The target is a putative conserved protein, and the chain shown may be just one domain of it. The binding site lies mainly along one helix, with contributions from neighbouring helices and a loop near the C-terminus.

Target sequence: MAVFAGYVDLRIAVADHVGNRNISDVMSRLTQAAEAWLNQKLRAREQITMDTVTFTSGVGALPADYLEMIALYDTSGRYPLTQGTLQEVKRVNSPYWRYAIDGSSVYLYGVTGSRNIEYYASLPTISASATGSNWLLQKYPNVYLYAVGLEAAKFLRDAELTQATAALLQGAMNDLKIDDERAQWGNGAVRLQMQTP

Starting design, a 91-residue minibinder: SSKKLKKDLKIIRKFRKMSDKDALKEAKKILKKYGLEVTKKDEKAIEKIRKKYNMSLGSFLALLIEFAQNAPDGFKSFSELLNFVVFFMFG

Co-folded model of the target and the binder:
């Protein structure tokens, strides 16, 4: 099993994957492109994050690393609010239990104060330092390797390596999906017990 | 790993050299081993998609075979495989 201590180890592995063709000048860009792609495709339990949104006159900011809502909770922190459209939330008769998302903002009619938010967060970027790392690089190094390797193969315009690397990436992501489904089943059972009123 | 990469490259290169007729015949045979039947409707979908994304038929068929091989129980129909490949590669 490959274990990457950090970004420098990933760079070496990606360079080897592409036959040591010169990609060093663009490696940070390729890593960031791979992370953007992964943020579109992954919704793993490790991305589940709890935070708060502070509303002022019915408007609050989503967390900077927000990708997708799981739930916005009521004042008690126990019951999820219902998502609606911006138009529904802004109408005169909008109920207090309905919120809307528009861009980076959350709208909750008439509220000033904090609400708990549960959401899928983006991957922390790793390319700023040689020791940069995150949960995905540590737990699923082949997903990272093949995601960056895919961007490298595209950069080099190697159609055959691009196709072969995409297949390897799909296999690695399928392994992650299997592990995640098993873990979410267990977490789901625990969360159902913990969420009883 | 280098063995799996070399195997995948062999499949891609083989299919790129085949005529469209032979490539389709061989791909249908291989995909059937994974329980994936390719209908005439599916063949039309393959042509539409590979043309949209500017791929030769052989290259696109090799891609479909590689995805099926890397998740042998992962797809219950050819349509599911095709939709996943489009989402994964182009979505």
């Amino acid at each position: 099993m490959a274990v990457f201590a950090g970004y420098v180890d990933l760079r070496i592995a990606v360079a080897d994957h592409v036959g040591n063709r010169n990609i060093s000048d663009v490696m940070s860009r390729l890593t960031q492109a791979a992370e953007a792609w992964l943020n579109q495709k992954l919704r793993a339990r490790e991305q589940i994050t709890m935070d708060t949104v502070t509303f002022t006159s019915g408007v609050g900011a989503l967390p900077a690393d927000y990708l997708e809502m799981i739930a916005l909770y009521d004042t008690s922190g126990r019951y999820p609010l219902t998502q609606g459209t911006l138009q529904e939330v802004k109408r005169v008769n909008s109920p207090y239990w309905r919120y809307a998302i528009d861009g980076s903002s959350v709208y909750l009619y008439g509220v000033t104060g904090s609400r708990n938010i549960e959401y899928y967060a983006s991957l922390p970027t790793i390319s700023a330092s040689a020791t940069g790392s995150n949960w995905l690089l540590q737990k699923y190094p082949n997903v990272y390797l093949y995601a960056v390797g895919l961007e490298a193969a595209k950069f080099l315009r190697d159609a055959e390596l691009t196709q072969a690397t995409a297949a390897l990436l799909q296999g690695a992501m399928n392994d992650l999906k299997i592990d995640d489904e098993r873990a979410q089943w267990g977490n789901g059972a625990v969360r159902l017990q913990m969420q009883t009123p | 790993s280098s063995k799996k990469l070399k195997k995948d490259l062999k499949i891609i290169r083989k299919f790129r050299k085949m005529s469209d007729k032979d490539a389709l015949k061989e791909a249908k045979k291989i995909l059937k081993k994974y329980g994936l039947e390719v209908t005439k409707k599916d063949e039309k979908a393959i042509e539409k998609i590979r043309k949209k994304y500017n791929m030769s038929l052989g290259s696109f068929l090799a891609l479909l075979i590689e995805f099926a091989q890397n998740a042998p129980d992962g797809f219950k129909s050819f349509s599911e495989l095709l939709n996943f490949v489009v989402f994964f590669m182009f979505g």

All structures and outcomes here are computed predictions, not measurements. The site's main helix spans target residues A159 to N174, and the loop spans L192 to Q195. Mutations are always in the binder, and each mutant is built on the running best and compared with it.

The first mutant combines L5→F, D8→E, S59→V and E66→Y. L5 rests against the target's H17, L161 and L168, D8 against A164 and E66 against A167, while the S59 backbone hydrogen-bonds to Q163. The predicted consequence for complex formation is a large loss. No reliable pose emerges. Larger side chains may crowd the target helix, but no single mutation can be blamed.

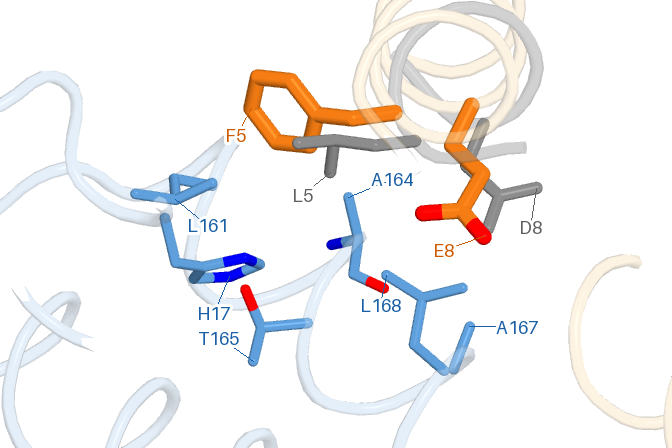
L5→F and D8→E overlaid on the earlier pose near target L161, A164 and L168, with old side chains gray, new ones orange and target residues blue. Here and below, any dashes link polar atoms that lie close in one sampled model; a bond that most other predictions lack is treated as absent in the text.

L5→R, D8→E, E66→R and N70→K revisit three of those positions and add N70, in helix 4, which hydrogen-bonds to the backbone of target A167. The set is predicted to be strongly affinity-reducing. Again the binder cannot be placed with confidence. Long, charged side chains probably suit this largely nonpolar patch poorly.

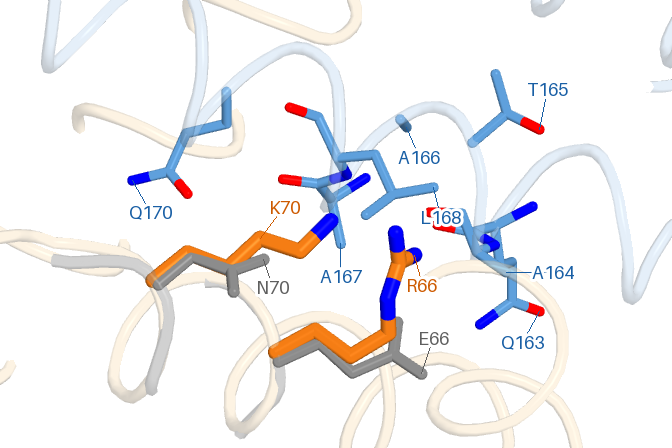
N70→K and E66→R overlaid on the earlier pose near target A167, L168 and Q170.

Next come L9→M, F67→L, A71→D and F87→Y. L9 contacts target E160 and A164, and F67 covers A166, A167 and Q170, with a backbone hydrogen bond to the last. A71 grazes Q170 and N174, and F87 lies against K41 and bonds to it through the backbone. Predicted affinity declines steeply from the running best. With no dependable pose, the four effects cannot be separated.

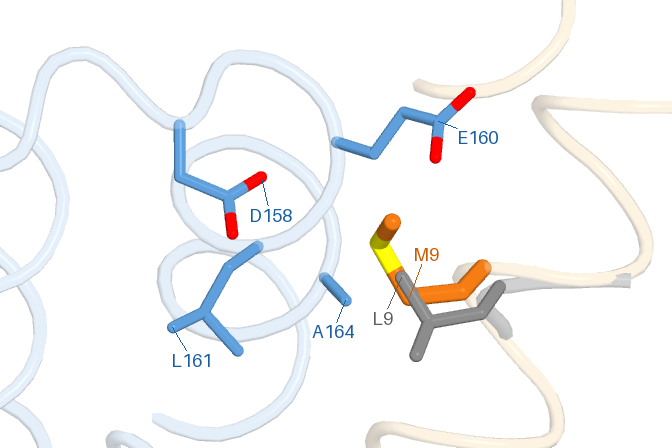
L9→M overlaid on the earlier pose near target E160, L161 and A164.

L5→W changes only the helix 1 leucine that sits among the target's H17, L161 and L168. If tested, it should come out far behind the running best. This mutation alone leaves the model without a convincing complex. The spot seems to need a compact hydrophobic side chain, which also fits the results of the mutants carrying F5 and R5.

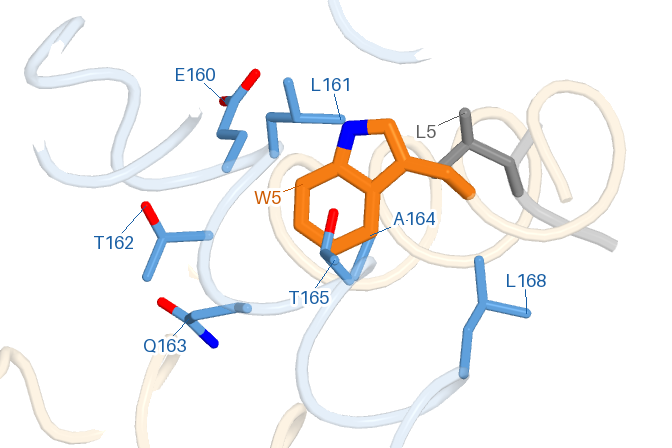
L5→W overlaid on the earlier pose near target L161, A164 and L168.

S2→D alters a serine at the start of helix 1 that has no lasting contact with the target. No effect on affinity is expected. The aspartate makes no steady contact either, which probably explains the tolerance. The starting design remains the running best.

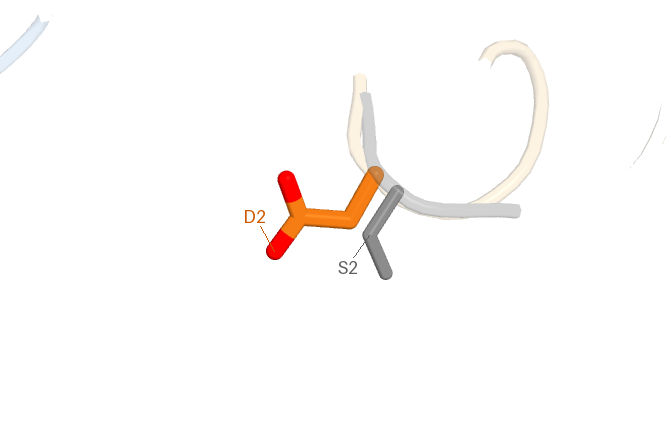
S2→D, with no target residue close enough to draw.

N70→D replaces the amide that hydrogen-bonds to the backbone of target A167. With it applied, predicted binding is reduced. D70 still touches A167, but the bond is gone, as is the one between the binder's F67 and target Q170. A carboxylate cannot donate a hydrogen bond, and its charge may be unwelcome beside a backbone carbonyl.

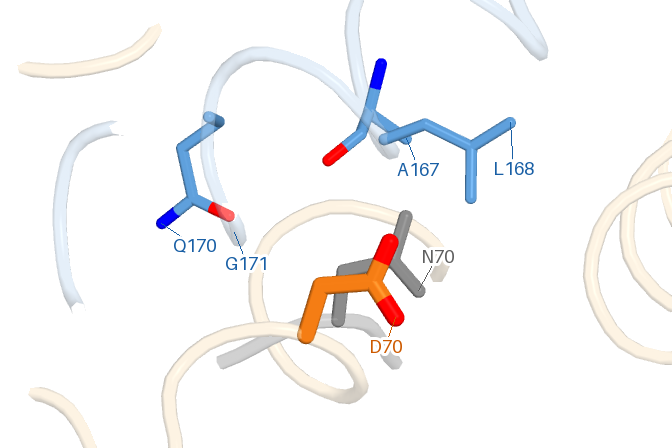
N70→D beside target A167, L168, Q170 and G171.

D8→N changes the helix 1 aspartate that leans on target A164. The predicted consequence for complex formation is a gain. N8 keeps the contact and adds a hydrogen bond to the A164 backbone. The likely reason is that an amide offers a donor and sheds a charge with almost no change in size. This mutant becomes the running best.

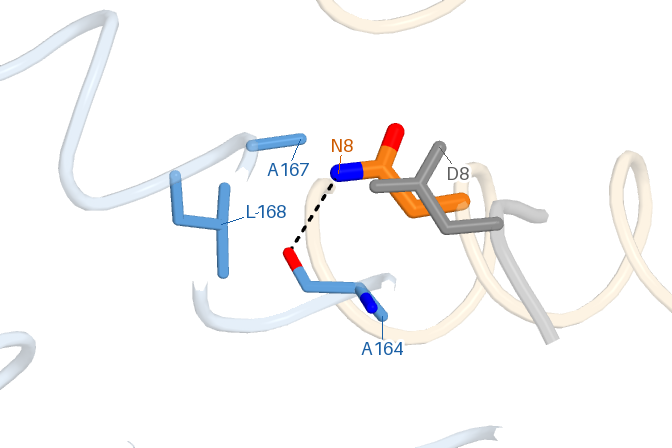
D8→N beside target A164, A167 and L168.

R13→M replaces a helix 1 arginine that lies against target E160 and forms a salt bridge with it. The mutation is predicted to be strongly affinity-reducing. M13 makes no steady contact with the target. Methionine is long but uncharged, so the pairing with E160 appears essential, even with the binder's R16 available to the same glutamate.

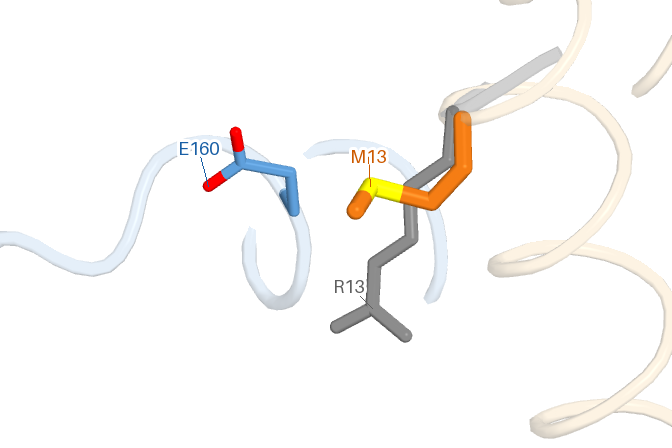
R13→M beside target E160.

Y34→H, L63→S, F84→T and F88→W are made together. Y34 has no steady target contact, L63 touches target Q163, F84 touches Q170, and F88 nestles among W37, A166, L169, Q170 and M173. Predicted affinity falls far below the running best. H34 stays out of contact, S63 hydrogen-bonds to Q163, and T84 loses the target. W88 reaches M194 but gives up A166. The binder's M89 shifts from A166 to Q163, and E66 leaves A167. Disturbed hydrophobic packing plausibly outweighs the new contacts, though no one mutation is isolated.

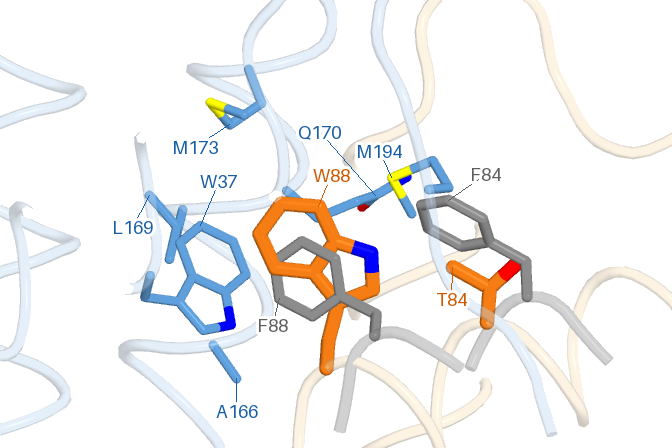
F88→W and F84→T near target W37, L169, Q170, M173 and M194.

N70→Q lengthens the amide bonded to the backbone of target A167. If tested, it should come out about level with the running best. Q70 rests on A167 without the bond, and the binder's E66 loses its contact there. The bond therefore looks dispensable, which points to charge as the trouble with D70. The mutation is not kept.

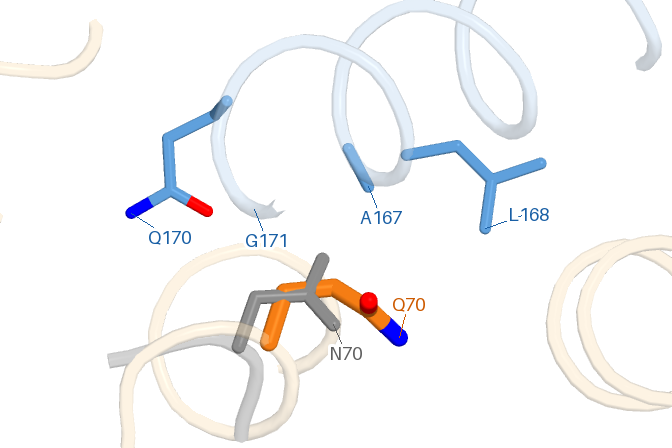
N70→Q beside target A167, L168, Q170 and G171.

F87→W enlarges the helix 5 ring that lies against the target's K41. The expected effect on affinity is beneficial. W87 keeps that contact and restores the backbone hydrogen bond to K41 seen in the starting design, while the binder's N70 gains a bond to target Q170. The broader indole may seat better along the lysine side chain. The running best now carries N8 and W87.

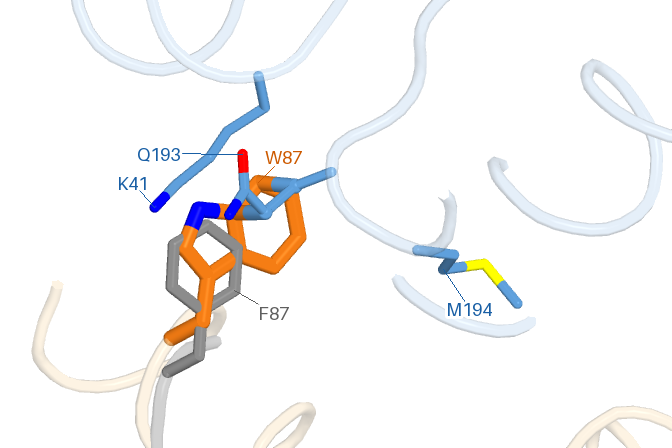
F87→W beside target K41, Q193 and M194.

F78→P changes a helix 5 residue with no steady target contact. With it applied, predicted binding is maintained. P78 also stays clear of the target. The binder's F84 and W87 now reach target L192, and W87 bonds to the Q193 backbone, yet these additions bring no evident benefit. The running best is unchanged.

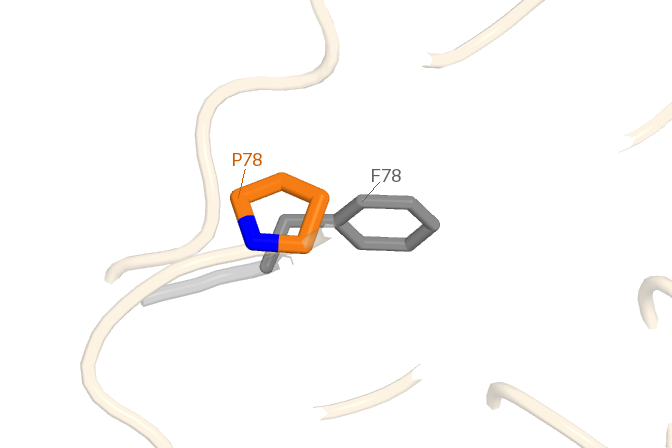
F78→P, with no target residue close enough to draw.

N70→Q returns on the W87 background, where N70 hydrogen-bonds to the target's A167 backbone and Q170 and touches G171. It makes no appreciable difference to predicted complex formation. Q70 only rests on A167, the binder's F67 loses its bond to Q170, and W87 picks up target T196. Either neutral amide seems to serve, and N70 stays.

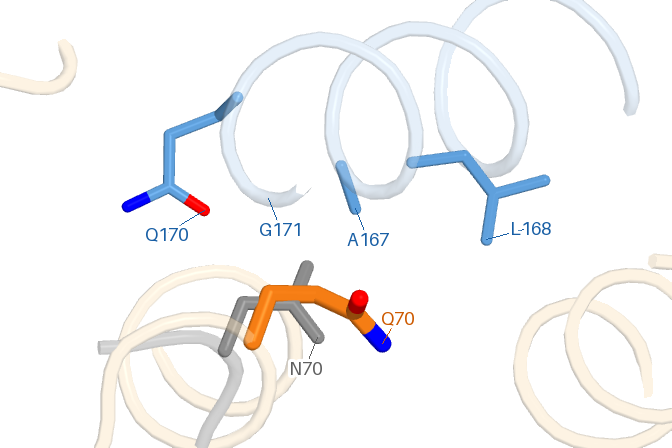
N70→Q on the W87 background, beside target A167, L168, Q170 and G171.

L9→M, R13→N, R16→K and F67→K form the next mutant. L9 touches target E160 and A164, both arginines form salt bridges with E160, and F67 covers A166, A167 and Q170. The combination is predicted to be strongly affinity-reducing. No credible pose is found. Losing R13 could be enough, as R13→M suggests, and a lysine over two alanines may add to the cost.

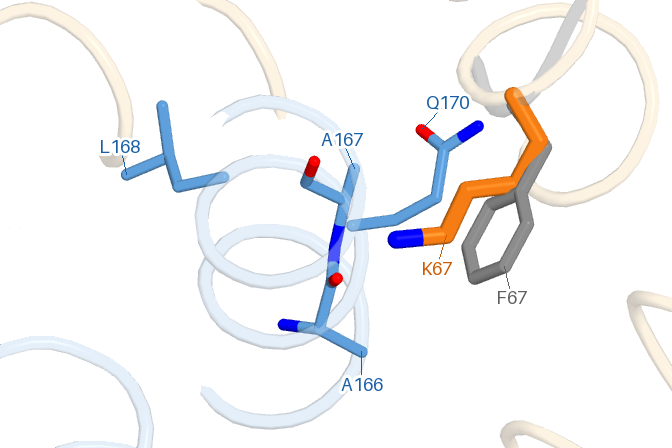
F67→K overlaid on the earlier pose near target A166, A167, L168 and Q170.

L9→K puts a positive charge in place of the leucine touching target E160 and A164. Predicted affinity declines from the running best. K9 contacts E160 and L161 but forms no salt bridge and leaves A164, while the binder's F67 slips off A167. Covering the alanine apparently matters more than bringing another charge near the glutamate.

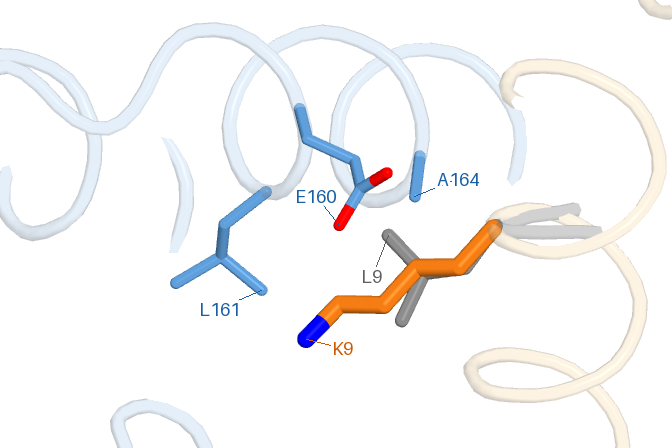
L9→K beside target E160, L161 and A164.

S2→D, E66→V, N70→Q and G74→A are combined. S2 and the loop residue G74 have no steady target contact, E66 rests on target A167, and N70 engages A167, Q170 and G171. If tested, this mutant should come out ahead of the running best. D2 remains free, V66 sits on A167, Q70 spans A167 and L168, and A74 brushes N174. The binder's A71 settles on N174 and W87 bonds to the Q193 backbone, while S59 loses its bond to Q163. S2→D and N70→Q were neutral alone, so the nonpolar valine or the stiffer loop may be responsible, though neither is isolated. All four are carried forward.

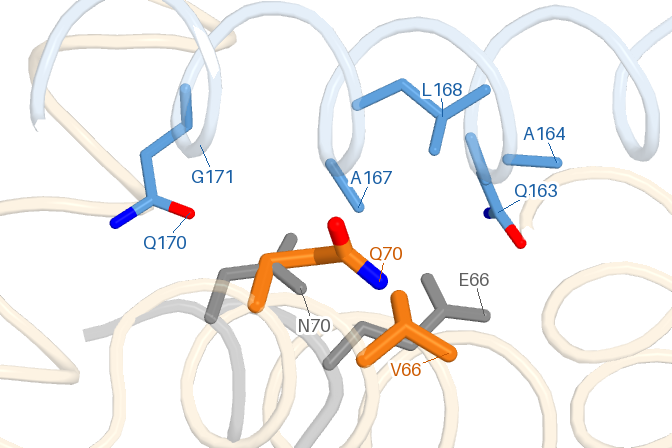
N70→Q and E66→V near target A167, L168 and Q170.

V66→I, A74→L, W87→N and F88→D come next. V66 touches target A167, and A74 brushes N174. W87 now engages K41 and the loop from L192 to Q195, while F88 sits among W37, A166, L169, Q170 and M173. The expected effect on affinity is severely detrimental. I66 only grazes A167, L74 and N87 have no steady contact, and D88 retains just Q170. The binder's S59 regains its bond, but L63, F67 and A71 each lose a contact. Replacing both aromatic rings with small polar groups is the likeliest cause.

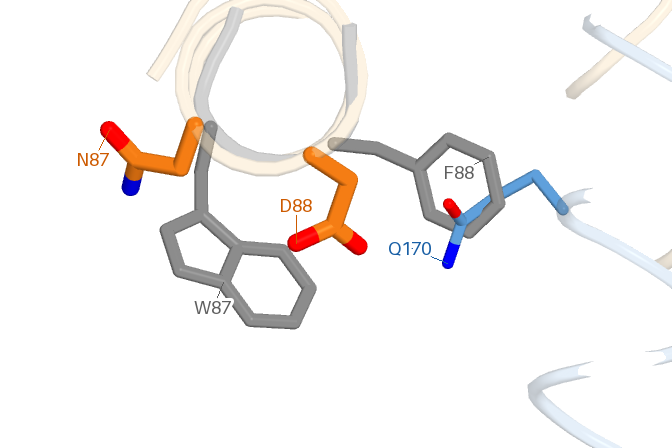
F88→D and W87→N near target Q170, with the old binder overlaid on the new pose.

F88→Y adds a hydroxyl to the ring enclosed by target W37, A166, L169, Q170 and M173. With it applied, predicted binding is greatly reduced. Y88 hydrogen-bonds to the Q170 backbone but loses A166 and M173, and the binder's W87 lets go of Q193 and M194. The hydroxyl probably shifts the ring within a snug, mostly hydrophobic pocket, disturbing its neighbour too.

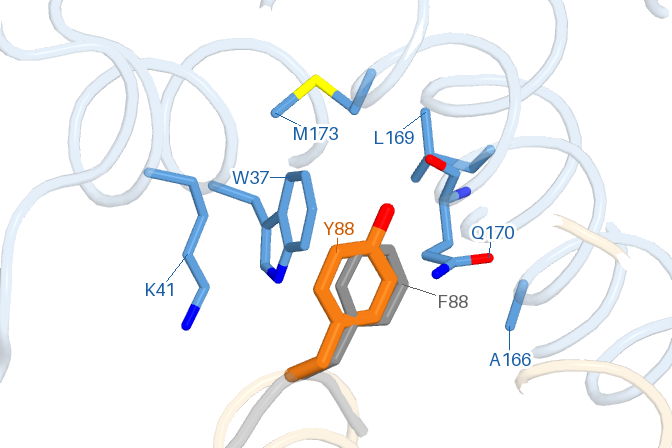
F88→Y among target W37, K41, A166, L169, Q170 and M173.

The best design overall carries S2→D, D8→N, E66→V, N70→Q, G74→A and F87→W. Its interface is modelled with confidence, and it is predicted to bind far better than the starting design.

Final design: SDKKLKKNLKIIRKFRKMSDKDALKEAKKILKKYGLEVTKKDEKAIEKIRKKYNMSLGSFLALLIVFAQQAPDAFKSFSELLNFVVWFMFG

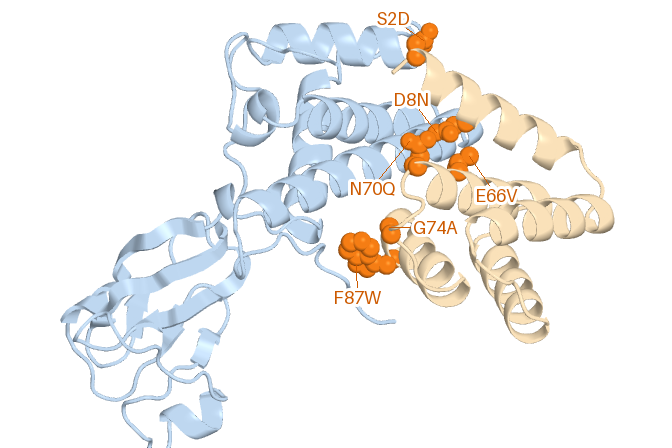
The whole final complex, with the target pale blue, the binder pale orange and side chains that differ from the start as orange spheres.

For this target, the predictions favor close-fitting, uncharged side chains along its main helix, plus a positive charge at its E160. In binder helix 1, that means leucines at positions 5 and 9, asparagine at 8 to reach the target's A164 backbone, and arginine at 13 for the salt bridge, with R16 alongside. In helix 4, they favor a neutral amide at 70. F67 and V66 cover target A167 in the best design, though neither position was varied alone. In helix 5, they favor tryptophan at 87, against the target's K41 and C-terminal loop, and phenylalanine at 88, in the pocket lined by W37, L169 and M173.

The predictions disfavor a bulky ring at binder position 5, lysine at 9, acids at 8 and 70, loss of the charge at 13, and even one added hydroxyl at 88. A new hydrogen bond appears to help when the existing packing survives, and to be a poor trade when that packing is lost.